Q: What surface does this nanobody cover on aminodeoxychorismate synthase?

The target sequence is: MSARILVVDNYDSFVFNLVQYLYQLGAECEVRRNDEVEPAHAQDGFDGVLLSPGPGTPEEAGVCVEMVKHCAATGVPVFGVCLGMQSMAVAYGGVVGRAPELLHGKTSLVAHEGGGVFHGLPSPFTATRYHSLAVEPEGWPDELEMTAWTNRPDGRGRIAMGLRHRDLPVEGVQFHPESVLTEWGHRMLANWLVSCGDTGAVERSAGLAPVVGKAGE

The starting nanobody is: QVQLVESGGGLVQPGGSLRLSCAASGRIADIYAMNWVRQPPGKGLEWVSGIGYTPDYITYADSVEGRFTIIRDNDKKMVYLQMTSLKTEDTAVYYCAKGPLKGRLDRLDYEGQGTQVTVSS

The predicted pose of the binder on its target:
């Protein structure tokens, strides 16, 4: 049974790559800009809400922080990508600041312990690194667990690459599952669609991969 | 292991009251959003009321608003439906179900046998 997903578009130039991945997994999507949707819209027959990447800060991302709070309170699964993950941290009192500038290149190795969307994935795996902001480990909210990270090359800790609420269906990733540079993007989104009630999504993800050889990625 | 057990149904006259209970086992997080759903005789499922993890989010179907009160006690892992001013139209098997408030009825998790409410003179 396919999931119906509300996609909150944070004016992301590539939001339709996420939509295409969800479509390939069998989901149906409605896309609404972050300033053209209210939190209660999540109650209009959707199985889950996805908060897209986008420019700027969570405080500038329209409805996103309030949408996280509404979905958490009403039991609607919500998934955040990049800016969407940062909006989840802010919703629980976390701090978003500048990402450490010690990292070079377009990708990072992401480590995890198989929780949430990382179920069944190898650790580590390669993912994009396009973000200038990150959720700070100091003052990390008690309600959220860090589900994935990359180690700082200076040995001074971790950069958060994934989080989830310990109890509620709130989860996000800092990288871009929809990027050709991210391994296992379809599987991670399929793992989330299972939490939205689509128990067949993981099976449908088998054999899906980014289109190799496209210009610009 | 049974995760949800409904109880408190019975035979009552129109205008009467009943309190339904839903006992949950396991972690409280597994029942973070809870719904009451009913099935009248010979009809499909009908959503009645829902309550979020915090009591700030409570919703009712128009047909029961003002007569029914949903309550949760997280310490006891209980959700209740206090029903008053009962009508013959309220006759149904009542189920508690976990899942999104006002979500699609086929997406909710039904774990119990339900409890019969019969409103008859």

A: It covers the end of a helix, nearby loops and the target's N-terminus. The patch runs across target Thr74 and Gly75, with acidic Asp47 and Asp167 on its flanks. Every structure and binding outcome here comes from computation, not measurement.

Q: What does Leu101Lys do to the binder?

A: Predicted affinity is lower. Leu101 rests against target Thr74, and their backbones share a hydrogen bond. The mutant cannot be placed reliably, but a charged side chain may suit this spot poorly.

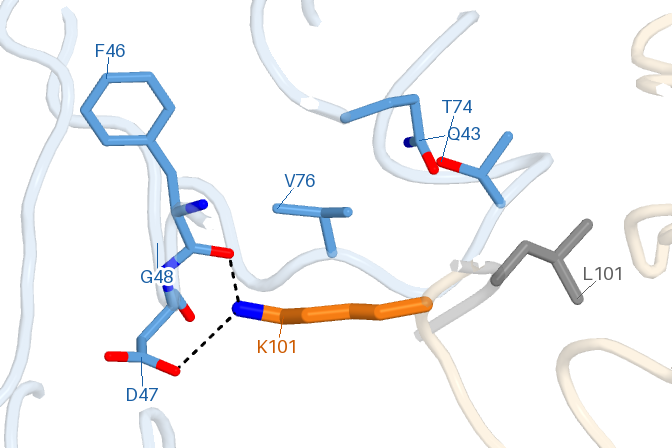
Leu101Lys, with the old side chain gray, the new one orange, and target residues including Gln43, Asp47 and Thr74 blue. Throughout, dashed lines are the polar contacts of just the one model drawn; some don't hold up in repeat predictions, and the text doesn't count them.

Q: And Tyr57Val with Pro100Tyr?

A: Computed binding goes down. Tyr57 originally contacts target Ala73 and Thr74, while Pro100 lies against Gly75 and Val76. The mutant's position is uncertain, and neither swap can be blamed alone.

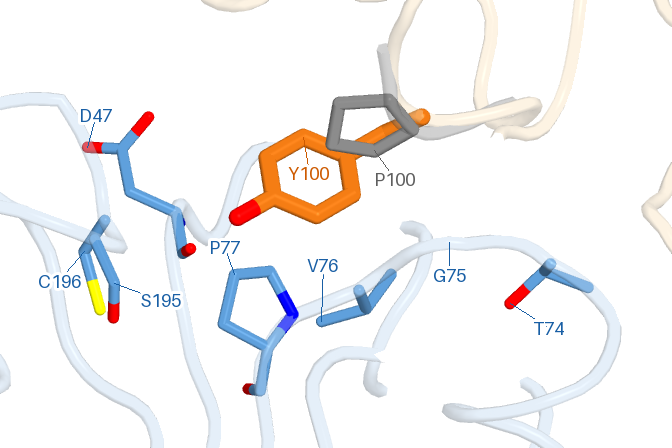
Pro100Tyr, laid onto the earlier pose, near target Gly75 and Val76.

Q: What about Tyr32Ser with Arg107Lys?

A: The pair is predicted to bind worse. Tyr32 covers target Gly75, Leu168 and Pro169. Arg107 forms a salt bridge with target Asp47 and hydrogen bonds to the backbone of Met1, Ser2 and Gly197. No dependable structure emerges, though losing the ring or arginine's branched, hydrogen-bonding tip could matter.

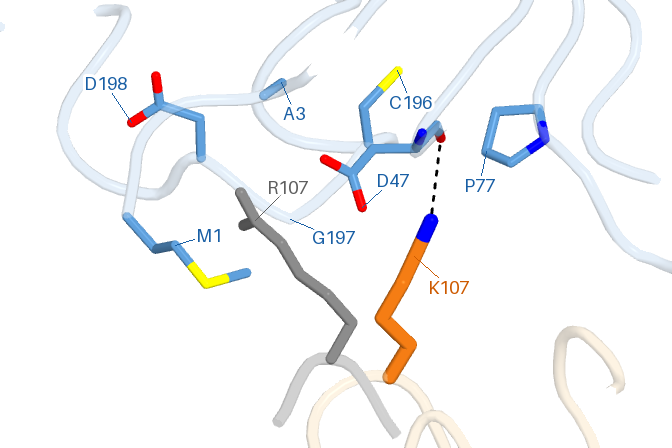
Arg107Lys near target Met1, Asp47 and Gly197.

Q: How does Leu101His fare?

A: Predicted affinity decreases. The binding geometry is unresolved, but a polar ring may replace leucine poorly against target Thr74.

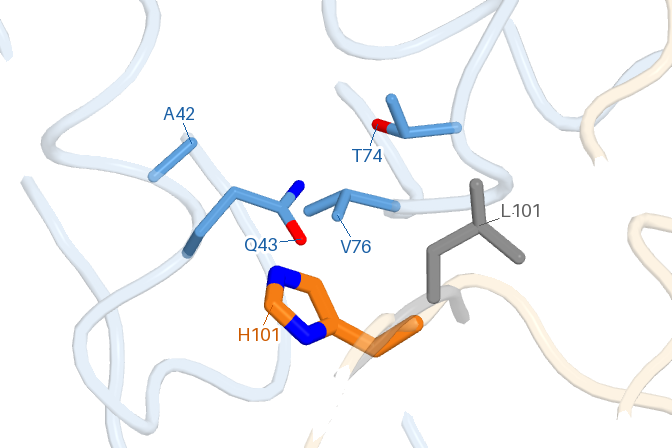
Leu101His, laid onto the earlier pose, near target Gln43 and Thr74.

Q: And Leu101Ile?

A: Predicted affinity is higher, making this the best design so far. Isoleucine keeps both the packing and the backbone hydrogen bond with target Thr74, while binder Arg107 loses its hydrogen bond to Met1. These contacts don't explain the gain; perhaps the differently branched hydrocarbon fits more comfortably.

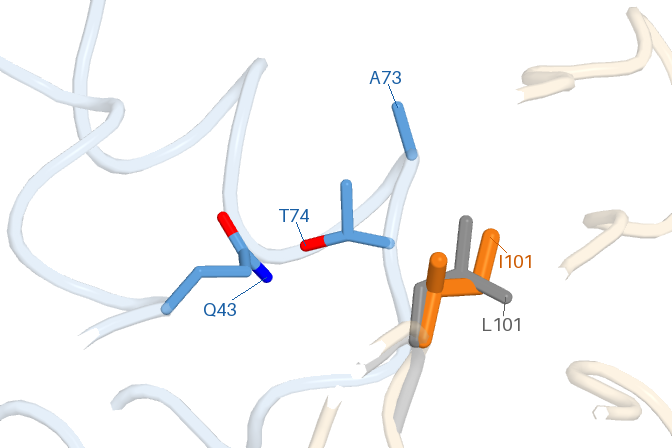
Leu101Ile beside target Gln43, Ala73 and Thr74.

Q: With Ile101 in place, what does Pro100Leu do?

A: It is predicted to destabilize the complex greatly. Proline sits against target Gly75 and Val76, and the mutant has no trustworthy placement. Proline's compact, rigid ring may help shape this binder loop.

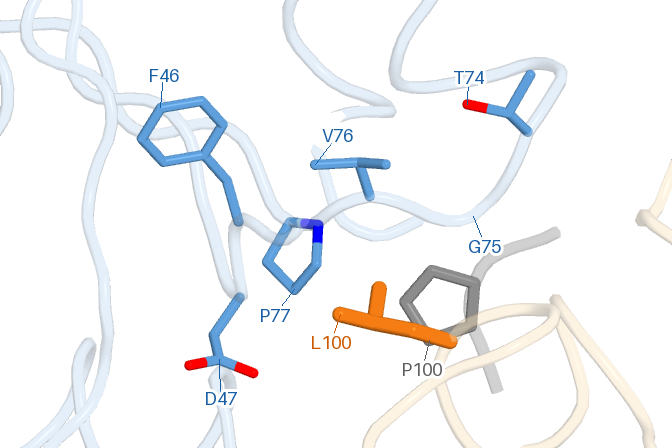
Pro100Leu near target Thr74, Gly75 and Val76.

Q: What happens with Tyr57Ile?

A: Computed binding goes down. In the best design so far, Tyr57 spans target His70, Ala73 and Thr74 along the helix. Isoleucine reaches only Thr74, so reduced coverage is a plausible cause in this setting.

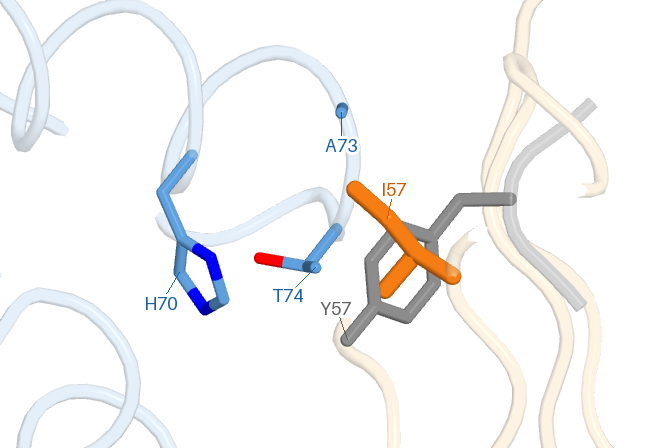
Tyr57Ile beside target His70, Ala73 and Thr74.

Q: And Ala29Lys with Ile101Lys?

A: Predicted affinity is far lower. Ala29 only grazes target Asp167, whereas Ile101 engages Thr74. The mutant's arrangement is uncertain. The result fits the earlier lysine at 101, but either swap could contribute.

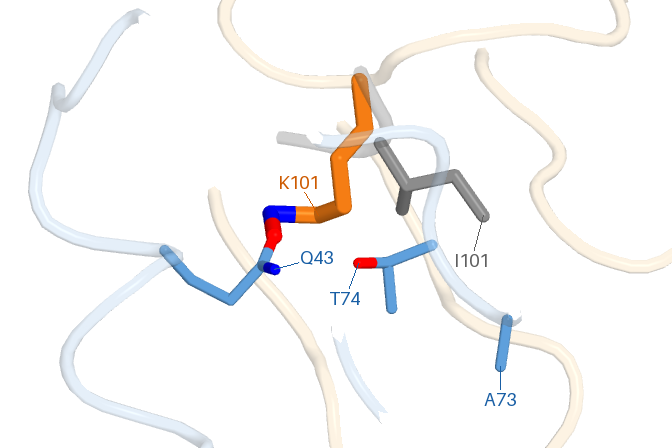
Ile101Lys near target Gln43, Ala73 and Thr74.

Q: What about Ile101Thr?

A: Computed binding goes down sharply, and no reliable complex emerges. Threonine branches like isoleucine but is smaller and polar, suggesting that nonpolar bulk matters beside target Thr74.

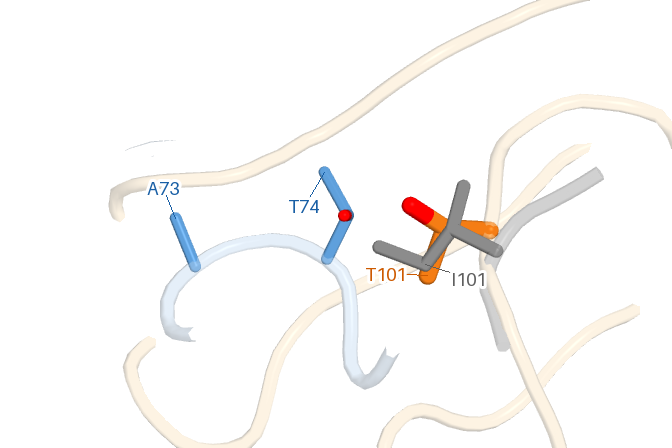
Ile101Thr, laid onto the earlier pose, beside target Ala73 and Thr74.

Q: How do Tyr53Ser and Tyr57Ile fare together?

A: Predicted affinity increases greatly, and both swaps carry forward. Tyr53 has no stable target contact in the preceding design, but Ser53 makes a backbone-to-backbone hydrogen bond with target Ala73 as the nanobody shifts. Ile57 meets target His70 and Thr74, without tyrosine's Ala73 contact. Binder Ile31 gains contact with target Asp167 and Leu168, and binder Ala33 with Thr74. In exchange, binder Tyr32 leaves Gly75, Pro100 leaves Val76, and Arg107 loses its Asp47 salt bridge.

Since Tyr57Ile alone is unfavorable, Ser53 makes the difference, at least alongside Ile57. Its small size may let the backbone approach the helix.

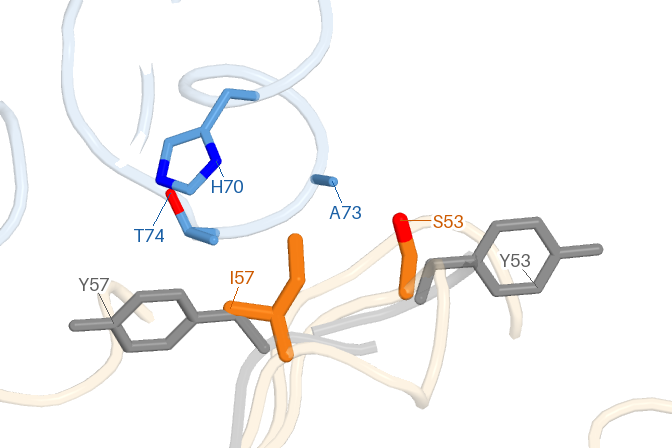
Tyr53Ser and Tyr57Ile near target His70, Ala73 and Thr74, with the old binder laid onto the new pose.

Q: What do Arg104Ala and Arg107Ala do from there?

A: This mutant is predicted to bind worse. Arg104 skims target Met1, Ser2 and Asp47, while Arg107 hydrogen bonds to the Ser195 backbone and lies against Cys196 and Gly197. Neither alanine holds a contact, probably for lack of reach.

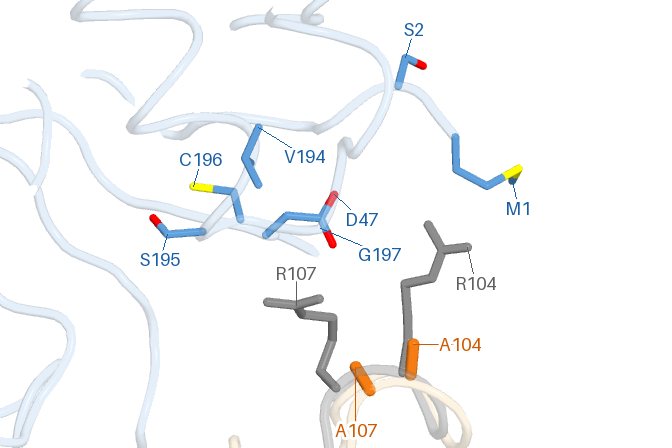
Arg104Ala and Arg107Ala near target Met1, Asp47, Ser195 and Gly197.

Q: And Ile58Thr with Asp106Ser?

A: Computed binding goes up, so both join the best design so far. Neither position contacts the target consistently, before or after, but binder Arg104 gains a hydrogen bond to the backbone of target Ser2. The benefit may be indirect and cannot be assigned to either swap.

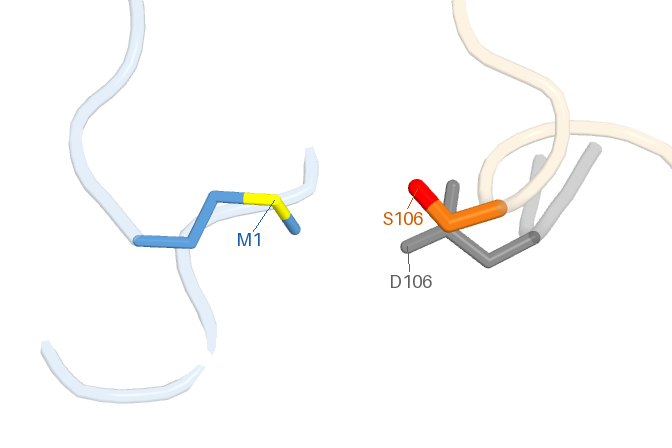
Asp106Ser near target Met1.

Q: What about Ile28Gly with Ile31Leu?

A: The pair is predicted to stabilize the complex and is kept. Gly28 gives up isoleucine's contact with target Asp167, and Leu31 retains Asp167 but loses Leu168. However, binder Arg27 gains a salt bridge with Asp167, and binder Tyr32 settles against that aspartate and hydrogen bonds to its backbone. Together, the swaps may let the loop adjust around it.

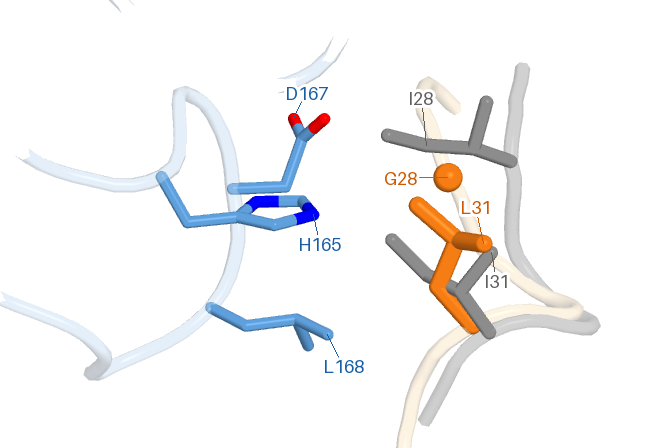
Ile28Gly and Ile31Leu near target His165, Asp167 and Leu168.

Q: How does Arg27Gly with Lys102Arg compare?

A: Predicted affinity decreases. The salt bridge to target Asp167 disappears, as does binder Tyr32's hydrogen bond there. Position 102 only brushes target Gln43 either way, so losing Arg27 is the likelier cause, though it is not isolated.

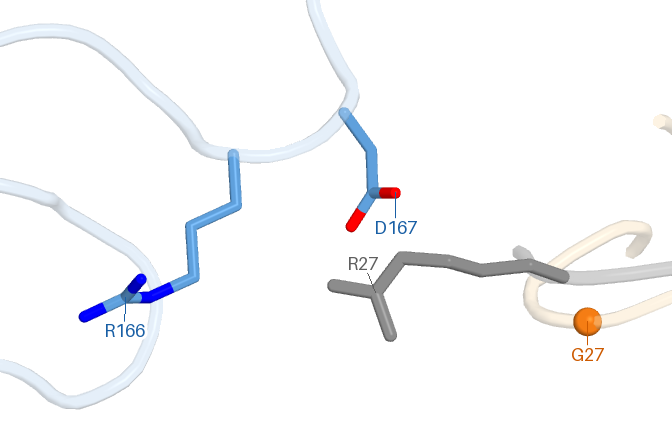
Arg27Gly near target Arg166 and Asp167.

Q: And Arg104Asn with Arg107Lys?

A: The mutant is predicted to bind far worse. Arg104 contacts target Met1, hydrogen bonds to the Ser2 backbone and pairs with Asp47; asparagine maintains none of this. Lys107 only skims the stretch from target Val194 to Gly197, where arginine rests against Cys196 and Gly197. Binder Lys102 picks up a salt bridge with Asp47, apparently without making up the loss.

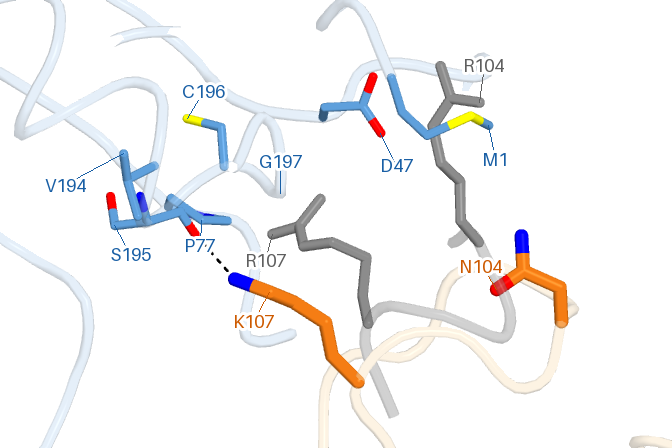
Arg104Asn and Arg107Lys near target Met1, Asp47, Cys196 and Gly197.

Q: What does Gly99Thr do?

A: Predicted affinity is much lower. Gly99 hardly meets target Thr74, and the mutant cannot be positioned with confidence, so contacts offer no explanation. The loop may need glycine's small size or backbone freedom.

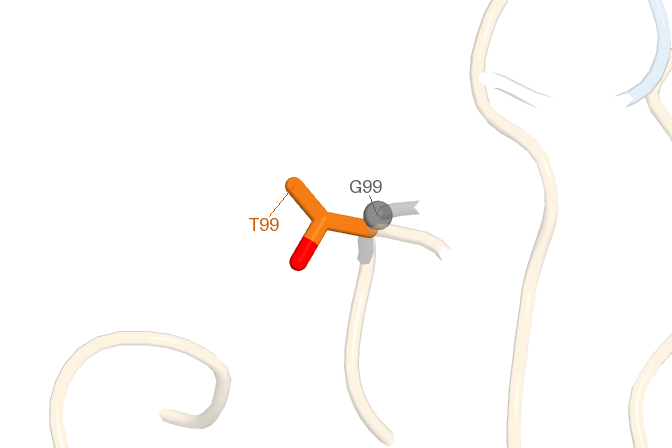
Gly99Thr, laid onto the earlier pose, with no target residue close enough to draw.

Q: Which design is best overall?

A: The one carrying Ile28Gly, Ile31Leu, Tyr53Ser, Tyr57Ile, Ile58Thr, Leu101Ile and Asp106Ser. It is predicted to bind far better than the start, with a confidently modelled interface.

Its sequence is: QVQLVESGGGLVQPGGSLRLSCAASGRGADLYAMNWVRQPPGKGLEWVSGIGSTPDITTYADSVEGRFTIIRDNDKKMVYLQMTSLKTEDTAVYYCAKGPIKGRLSRLDYEGQGTQVTVSS

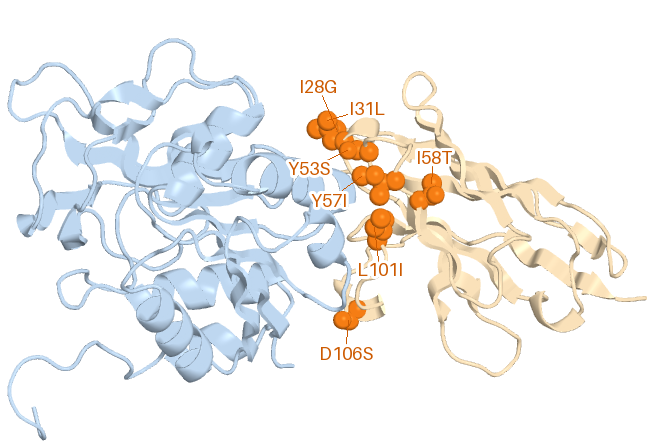
The final complex, with the target pale blue, the binder pale orange, and side chains that differ from the start as orange spheres.

Q: So what does this target want from a binder?

A: At the center, the predictions favor backbone hydrogen bonds to the helix end, from binder Ser53 to target Ala73 and from binder Ile101 to Thr74. Nonpolar Ala33, Ile57 and Ile101 gather around that threonine, with Pro100 against target Gly75. Ile57 is favored only alongside the small Ser53.

On the flanks, they favor long, positively charged arginines: Arg27 at target Asp167, supported by binder Leu31 and aromatic Tyr32; Arg104 at target Asp47 and the N-terminus; and Arg107 against target Cys196 and Gly197.

They disfavor polar or charged side chains at 101, larger replacements for Gly99 or Pro100, and the combinations that remove those arginines.